Interviewer: The target is holo-[acyl-carrier-protein] synthase from Planctomycetota: MQVIGHGIDLVDVERIEDMLERHGTRFIERCFTVREQMYCESSPGSRSQRYAARFAAKEAVFKALGTGLVEGMAFSQIEVVREPDGRPWIQLQGRVSEVASNLGITQWQVSLSHIATHATASAIAQGAPPA

The starting antibody Fv, numbered sequentially along each chain, is: VH: EVQLVESGGGLVQPGGSLRLSCAASGFTYNDYATHWVRQAPGKGLEWVAKIRLDSGNTYYADSVKGRFTISADTSKNTAYLQMNSLRAEDTAVYYCSREFYVYIIALLYYWGQGTLVTVSS VL: DIQMTQSPSSLSASVGDRVTITCRASQDIDDDLAWYQQKPGKAPKLLIYSASTLQSGVPSRFSGSRSGTDFTLTISSLQPEDFATYYCQQEDASNLWTFGQGTKVEIK

A model of the two together, with the target as the first chain:
């Protein structure tokens, strides 16, 4: 099991608040899954930070893939899922899942953190690169 | 491969009804919207309606509100356009299209071949 | 309501000409504008999104630009396969879509 890629991203929470204000439900619906929306909306006091952390995680995943944004890829195809104990993990769908599979990626390690002003995420892709 | 195939077009009298179908294949997820876009003979493109497949939310152009209903059956990968109270100005080739996103920007990359609806006496 | 005013409605040009088509939005739409090409009897084809980003497989002679609410599609050296009708398109905050009325590019 090798590290195939590693991405990190830092997101200004104010940027996320601006996107929420400017684009409203389009931003939420197109960048986040329904399950992610439910989690972020469940805590009004940390809503923006929770969205920012998930946005950072999706950016970190794209950086770990190293291919840039490929046709058919969308942020909603990367889902940050929480275990009951709060531990995050990554579930991929659609075109993003296909790209990851073509790179030999079989699992992800992810970590998210935030403060009132910033959120950050790290994503490590693991697997066996193609011959 | 991704494919969209429209069906259900034909000749219908004013005031009549018609149901169009858009069968999709090669799509494995239902988090994208399906659109209907029409083009009257010799005229430009006119957006008609869309349905977001994960939520069921629907959106309509003012010209068709109250007369047309977009729906989807995700188990069949098929979207529908129920057209009621048809008028001569509804005569057009009807395309279905399926969007994908770059961030918040929706794009109509995938298009069907179109199906002709003619509304005349 | 956001209105898209596309000009000209038609133009005649020769192979090799530089062609410019303009679309003006009635209010600020940021860079949320796409360009489509349509040939007779065919479905539209996406050319450019986000005002200036070429879709995969689109020849580099196509380019898009934005100046405020004015958007421009340019074909630097017109080819025989470029004779078609071109449409701009935007989506508003209410999830409603609008196409421009189209620009027909014809052989001179």
């Amino acid at each position: 099991m090798q590290v195939i890629g590693h991405g990190i991203d830092l997101v200004d929470v104010e940027r996320i608040e601006d996107m929420l204000e400017r684009h409203g439900t389009r931003f939420i619906e197109r960048c986040f899954t329904v399950r992610e929306q439910m989690y972020c909306e469940s805590s009004p006091g940390s809503r923006s930070q929770r969205y920012a952390a998930r946005f950072a995680a999706k950016e970190a995943v794209f950086k770990a893939l190293g291919t840039g944004l490929v046709e058919g890829m969308a942020f909603s195809q990367i889902e940050v899922v929480r275990e009951p104990d709060g531990r995050p993990w990554i579930q991929l769908q659609g075109r993003v899942s296909e790209v990851a599979s073509n790179l030999g990626i079989t699992q992800w390690q992810v970590s998210l953190s935030h403060i009132a002003t910033h959120a950050t995420a790290s994503a490590i892709a693991q697997g066996a690169p193609p011959a | 491969e991704v494919q969209l195939v429209e069906s259900g077009g034909g000749l219908v009298q004013p005031g009549g009804s018609l149901r169009l179908s858009c069968a999709a294949s090669g799509f494995t997820y239902n988090d994208y919207a399906t659109h209907w876009v029409r083009q009257a003979p010799g005229k430009g493109l006119e957006w008609v309606a869309k349905i977001r497949l994960d939520s069921g939310n629907t959106y309509y152009a003012d010209s068709v509100k109250g007369r047309f209903t977009i729906s989807a059956d995700t188990s069949k990968n098929t979207a529908y356009l129920q057209m009621n109270s048809l008028r001569a100005e509804d005569t057009a080739v009807y395309y279905c299209s399926r969007e994908f996103y770059v961030y918040i920007i929706a794009l109509l990359y995938y298009w069907g071949q179109g199906t002709l609806v003619t509304v005349s006496s | 309501d956001i209105q898209m005013t596309q000009s000209p409605s038609s133009l005649s040009a020769s192979v090799g000409d530089r062609v410019t088509i303009t679309c003006r939005a009635s209010q600020d739409i940021d860079d949320d504008l796409a360009w489509y090409q349509q040939k007779p009897g065919k479905a539209p084809k996406l050319l450019i999104y986000s005002a200036s980003t070429l879709q995969s497989g689109v020849p580099s002679r196509f380019s898009g630009s934005r100046s405020g609410t004015d958007f421009t599609l340019t074909i630097s050296s017109l080819q025989p396969e470029d004779f078609a009708t071109y449409y701009c398109q935007q989506e508003d905050a209410s999830n409603l879509w609008t196409f421009g009325q189209g620009t027909k590019v014809e052989i001179k």

Designer: Every structure and binding outcome here is predicted by a model, not measured.

Interviewer: With H: for the heavy chain, L: for the light and no prefix for the target, suppose H:Asp31Leu and H:Tyr32Gln are introduced. What happens to binding?

Designer: Little change is predicted, so the starting design stays. Both substitutions lie in CDR-H1, but neither design docks convincingly enough to compare contacts.

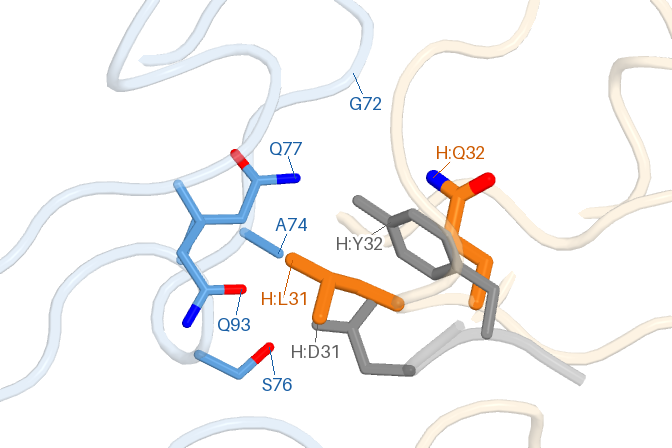
H:Asp31Leu and H:Tyr32Gln near Gly72, Ala74 and Gln77, with old side chains gray, new ones orange and target residues blue. Throughout, dashed lines are the polar contacts of just the one model drawn; the description keeps to bonds found in a majority of the models.

Interviewer: Does a candidate with H:Tyr101Lys and H:Val102Pro bind less well than the start?

Designer: Yes, it is predicted to, and both are dropped. CDR-H3 trades a ring for a charge and gains a backbone constraint, but without a reliable pose the cause is unclear.

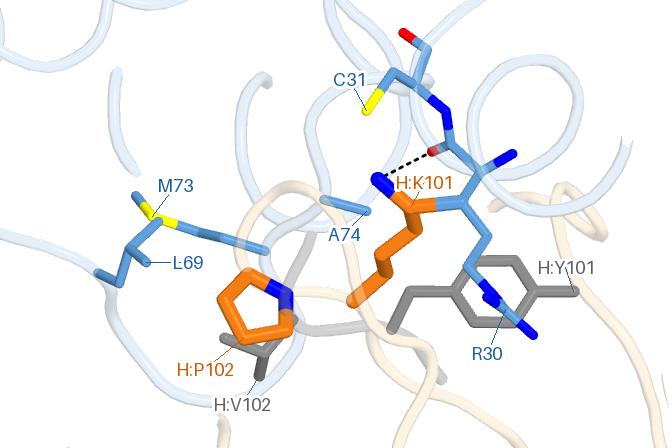
H:Tyr101Lys and H:Val102Pro with Arg30, Leu69 and Met73.

Interviewer: Does H:Tyr103Gly retain less affinity than the start?

Designer: No, its predicted affinity is far higher, making it the best design so far. The binder now has a defined pose, with this CDR-H3 glycine hydrogen bonding to Met73, backbone to backbone. Removing the ring probably lets the loop approach closely enough to pair.

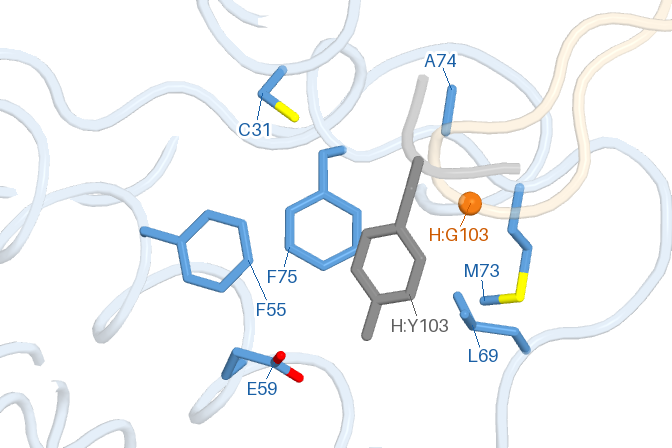
H:Tyr103Gly with Leu69, Met73 and Phe75.

Interviewer: Is complex formation favored or disfavored by adding H:Asp31Ser, H:Tyr101Leu and L:Ala93Gln?

Designer: Strongly disfavored in the model, so none is kept. Beforehand, H:Asp31 hydrogen bonds to Gln77, H:Tyr101 lies against Arg30 and Ala74, and L:Ala93 in CDR-L3 rests on His23. Afterward the pose is uncertain. Losing the carboxylate or the flat ring could matter, but the three effects cannot be separated.

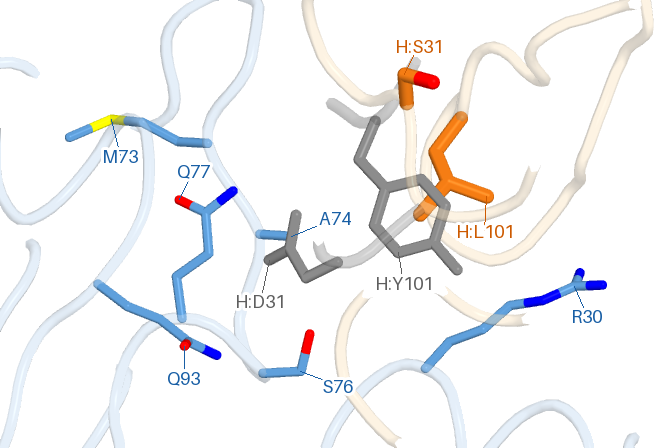
H:Tyr101Leu and H:Asp31Ser with Arg30, Ala74 and Gln77.

Interviewer: How would you classify H:Arg52Leu with H:Gly103Asp: enhancing, neutral or detrimental?

Designer: Highly detrimental to predicted affinity, and both are discarded. H:Arg52 in CDR-H2 normally hydrogen bonds to the Glu29 backbone, despite the like charge of nearby Arg30. Leucine's side chain cannot make that bond, and aspartate may crowd the pairing with Met73. No dependable pose remains to tell which matters.

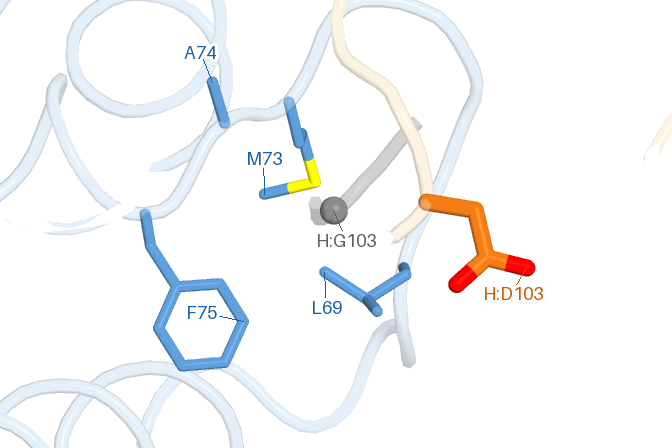
H:Gly103Asp laid onto the earlier pose, with Leu69, Met73 and Phe75.

Interviewer: Suppose H:Phe100Thr, H:Ile104Leu and L:Ile29Trp go in together. What happens?

Designer: Binding is expected to improve, and all three carry forward. In CDR-H3, threonine only grazes Glu71 and Gly72, where phenylalanine packs, while leucine preserves the contacts with Arg30, Cys31 and Phe75. The CDR-L1 tryptophan brushes Arg22 and Arg26. Nearby, L:Asp30 switches its salt bridge from Arg22 to Arg26, and L:Asp32 gains one with Arg30. Better charge pairing may explain the gain, though no single substitution can claim it.

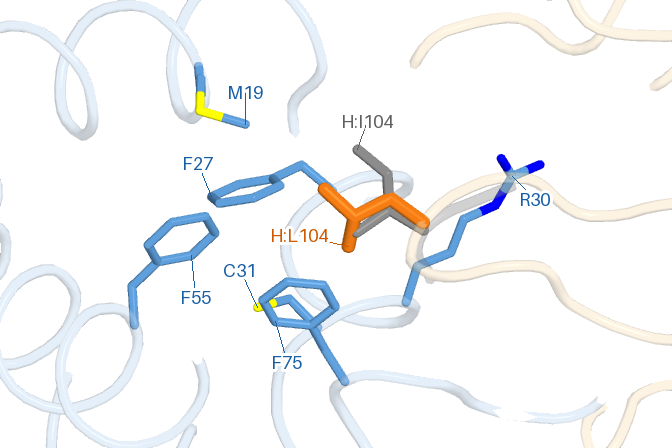
H:Ile104Leu with Arg30, Cys31, Phe55 and Phe75.

Interviewer: Does H:Tyr29Pro with H:Ile105Leu bind less well than the best design so far?

Designer: Yes, far less well by prediction, so neither stays. The CDR-H1 tyrosine lies against Gly94 and Arg95 and hydrogen bonds to Glu98. Proline makes no lasting contact, and the bond from H:Asp31 to Gln77 also goes. Either residue at H:105 merely skims Arg30, so proline is the likelier cause.

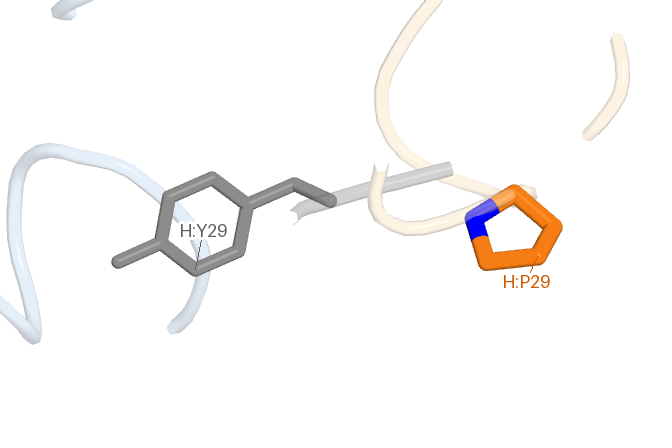
H:Tyr29Pro, with the old binder laid onto the new pose.

Interviewer: Does a candidate with H:Tyr109Asn and L:Ala93Arg retain less affinity?

Designer: No, it is predicted to hold more, and both are kept. The CDR-H3 asparagine hydrogen bonds to Glu71, whereas tyrosine has no consistent partner. The arginine preserves alanine's contacts, reaches Gly24 and bonds to the backbones of Glu21 and Arg22. Carbonyls near a helix end suit a positive donor, although either substitution could supply the gain.

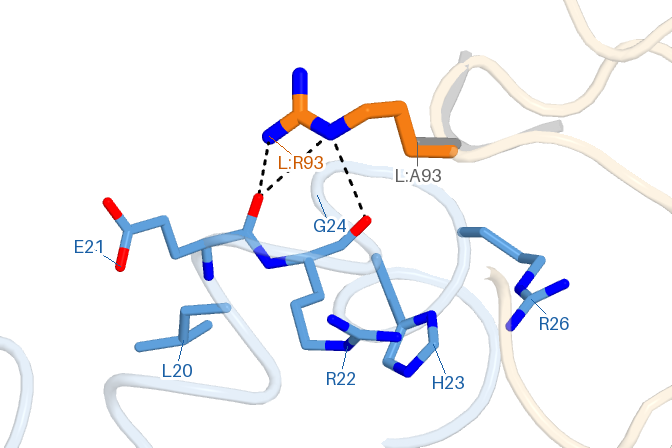
L:Ala93Arg with Glu21, Arg22, His23 and Gly24.

Interviewer: Do H:Tyr59Phe and H:Gly103Asp favor or disfavor the complex?

Designer: They strongly disfavor it in the model, and are dropped. Phenylalanine lacks the hydroxyl with which H:Tyr59, in CDR-H2, can bond to Glu29. Both candidates carrying H:Asp103 lose a clear pose, suggesting there is little room beside Met73, but neither tests it alone.

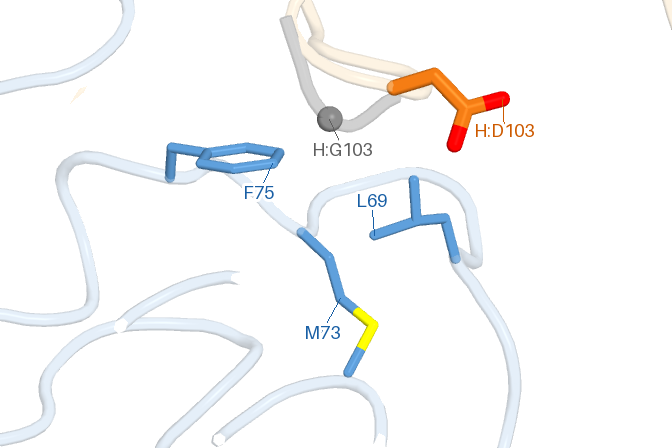
H:Gly103Asp superimposed on the earlier pose, beside Leu69, Met73 and Phe75.

Interviewer: Are H:Tyr32Phe, H:Val102Ile and L:Asp92Glu together enhancing, neutral or detrimental?

Designer: Enhancing for predicted affinity, giving a new best design so far. H:Phe32 gives up a hydrogen bond to the Gly72 backbone but rests against Ala74 as well as Gly72. H:Ile102 adds Leu69 to valine's contact with Glu71. Either acid at L:92 only grazes Arg26, so extra nonpolar contact is a plausible explanation.

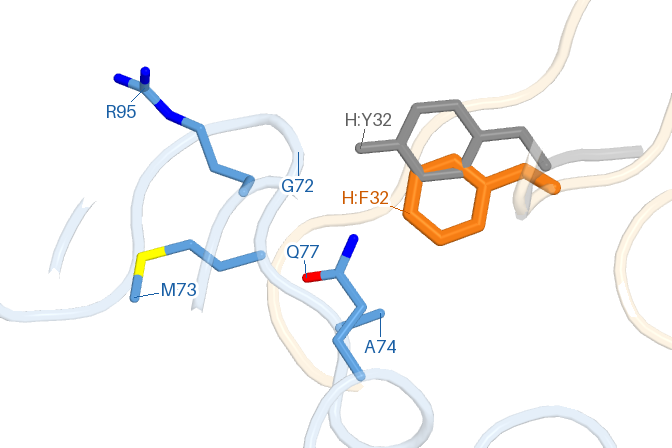
H:Tyr32Phe with Gly72, Met73 and Ala74.

Interviewer: Suppose H:Ile105Gln is introduced alone. What happens?

Designer: Binding is expected to weaken, so isoleucine stays. Both residues scarcely reach Arg30, yet L:Arg93 and L:Asn95 lose hydrogen bonds to Thr25. A polar side chain here may unsettle the neighboring loops.

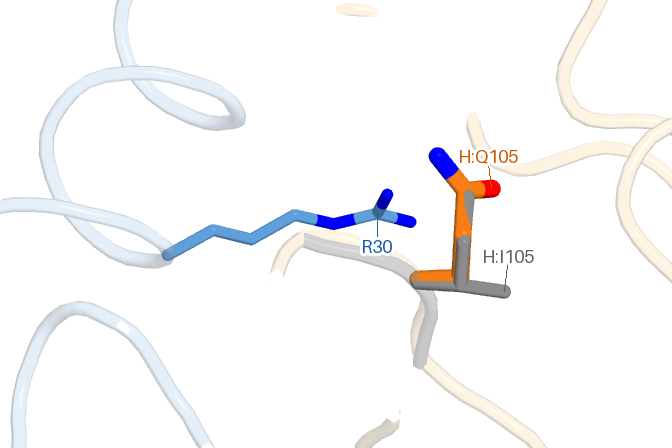
H:Ile105Gln with Arg30.

Interviewer: Does H:Tyr29Arg bind less well than the best design so far?

Designer: Yes, much less well in the prediction, and it is rejected. Arginine keeps the contact with Gly94 but loses Arg95, and H:Phe32 comes off Ala74. A ring can lie along Arg95, whereas another positive charge is probably repelled.

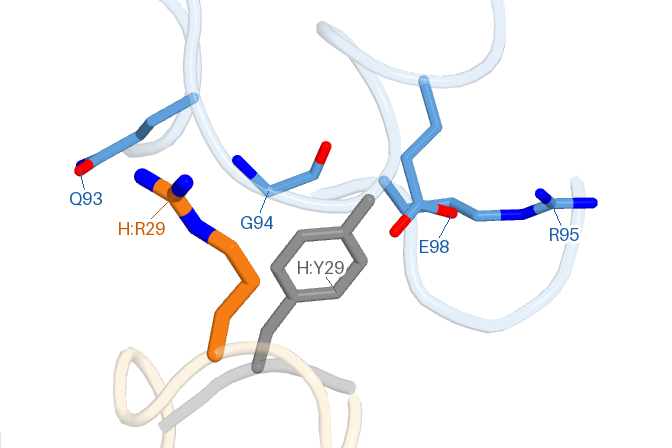
H:Tyr29Arg with Gly94, Arg95 and Glu98.

Interviewer: Does H:Ile105Val retain less affinity?

Designer: No, predicted affinity is about the same, and the design stays as it is. Valine also skims Arg30, and contacts gained elsewhere, including H:Tyr29 with Glu98, bring no clear benefit. Compared with glutamine, this suggests that nonpolar character matters more here than exact size.

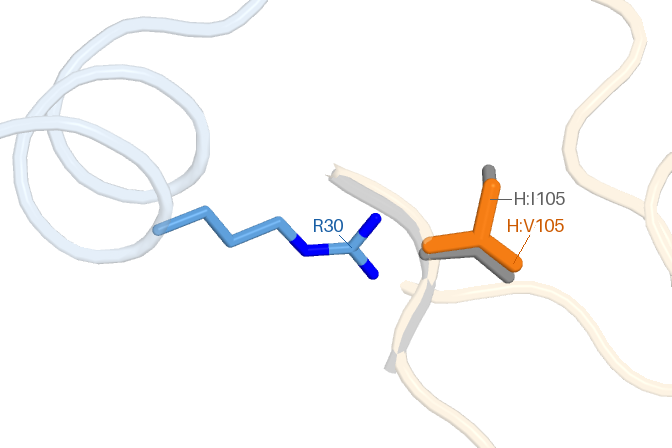
H:Ile105Val with Arg30.

Interviewer: Is complex formation favored or disfavored by H:Phe32Leu?

Designer: Disfavored, the model says, so phenylalanine remains. Leucine loses hold of Gly72 and Ala74, although H:Asp31 gains some packing against Gln77. A broad ring probably covers those small residues better than a shorter, branched chain.

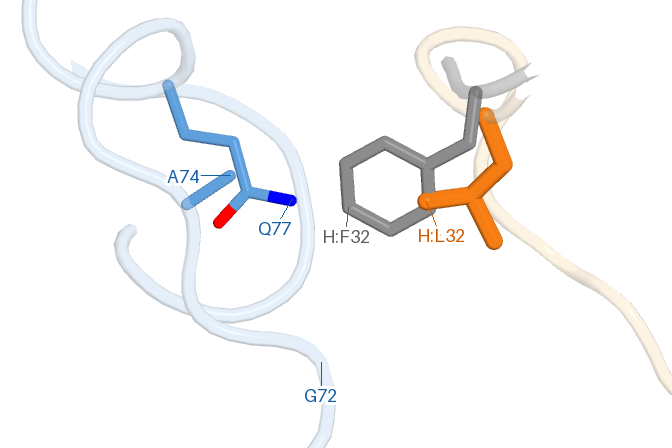
H:Phe32Leu with Gly72, Ala74 and Gln77.

Interviewer: How would you classify H:Thr100Arg, H:Leu104Met and L:Glu91Tyr together?

Designer: Severely detrimental to predicted affinity, and none is kept. Arginine gains a salt bridge with Glu71, and methionine adds Met19 and Phe27 to leucine's contacts. However, the CDR-L3 tyrosine replaces a salt bridge to Arg30 with a hydrogen bond and packing, H:Phe32 leaves Gly72 and Ala74, and H:Ile102 leaves Leu69. The longer side chains may gain their contacts by displacing others.

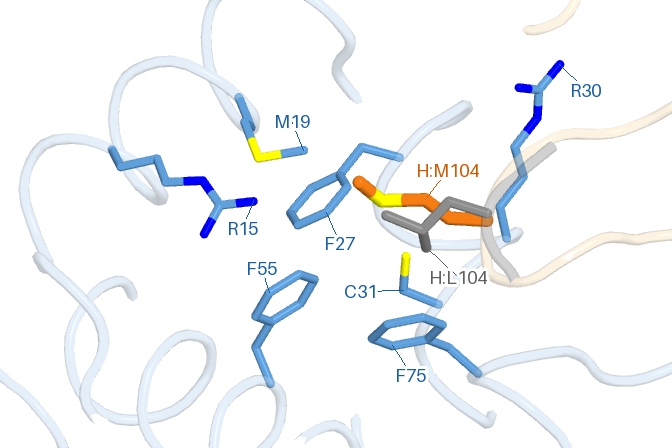
H:Leu104Met with Met19, Phe27, Cys31, Phe55 and Phe75.

Interviewer: Suppose L:Gln55Lys comes in with the reversion L:Glu92Asp. What happens?

Designer: Predicted binding improves, and both carry forward. In CDR-L2, lysine turns glutamine's glancing contact with Glu71 into a salt bridge. L:92 still hardly meets Arg26, though L:Arg93 and L:Asn95 gain contacts with Thr25. The charge pair is an appealing explanation, but the reversion may contribute.

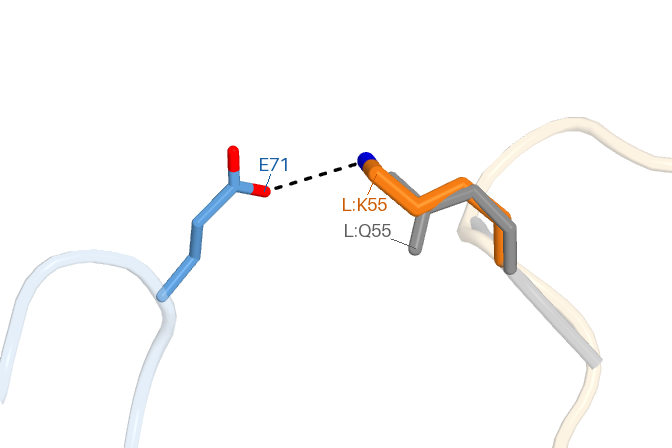
L:Gln55Lys with Glu71.

Interviewer: Does L:Asp32Asn bind less well than that design?

Designer: Yes, it is predicted to, so aspartate stays. Its salt bridges to Arg26 and Arg30 dwindle to faint contacts, and CDR-L3 loses bonds to Thr25. Since asparagine is nearly the same size, the missing charge is the likely cause.

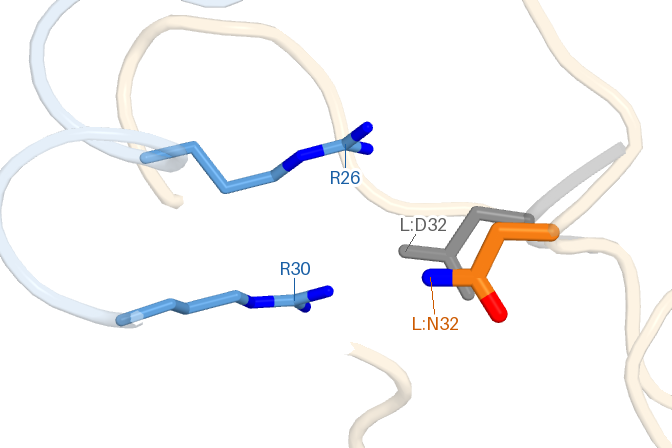
L:Asp32Asn with Arg26 and Arg30.

Interviewer: Which design is best overall?

Designer: The one carrying H:Tyr32Phe, H:Phe100Thr, H:Val102Ile, H:Tyr103Gly, H:Ile104Leu, H:Tyr109Asn, L:Ile29Trp, L:Gln55Lys and L:Ala93Arg. Its interface is confidently modelled, and it is predicted to bind far better than the start: VH: EVQLVESGGGLVQPGGSLRLSCAASGFTYNDFATHWVRQAPGKGLEWVAKIRLDSGNTYYADSVKGRFTISADTSKNTAYLQMNSLRAEDTAVYYCSRETYIGLIALLNYWGQGTLVTVSS VL: DIQMTQSPSSLSASVGDRVTITCRASQDWDDDLAWYQQKPGKAPKLLIYSASTLKSGVPSRFSGSRSGTDFTLTISSLQPEDFATYYCQQEDRSNLWTFGQGTKVEIK

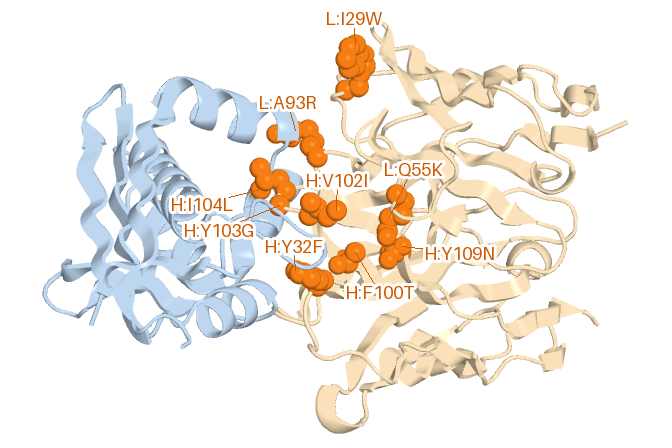
The whole final complex, with the target pale blue, the binder pale orange and side chains that differ from the start as orange spheres.

Interviewer: What does this target want from a binder?

Designer: The predictions favor a CDR-H3 that pairs its backbone with Gly72, Met73 and Phe75. Glycine at H:103 is the one gain traced to a single substitution. Around it, the favored design has nonpolar side chains, with H:Ile102 against Leu69 and H:Leu104 against Cys31, Phe55 and Phe75. Aromatic rings are preferred at H:29, beside Gly94 and Arg95, and at H:32, beside Ala74.

They also favor matched polar groups: acids at L:30, L:32 and L:91 for Arg26 and Arg30, and L:Lys55 with H:Asn109 for Glu71. H:Arg52 and H:Tyr59 offer hydrogen bonds to Glu29, as L:Arg93 does to the backbones of Glu21 and Arg22.

They argue against arginine at H:29, leucine at H:32, glutamine at H:105 and neutralizing L:Asp32, and probably against proline at H:29 or a bulky or charged residue at H:103. Larger side chains deserve caution when their new contacts come at the expense of established ones.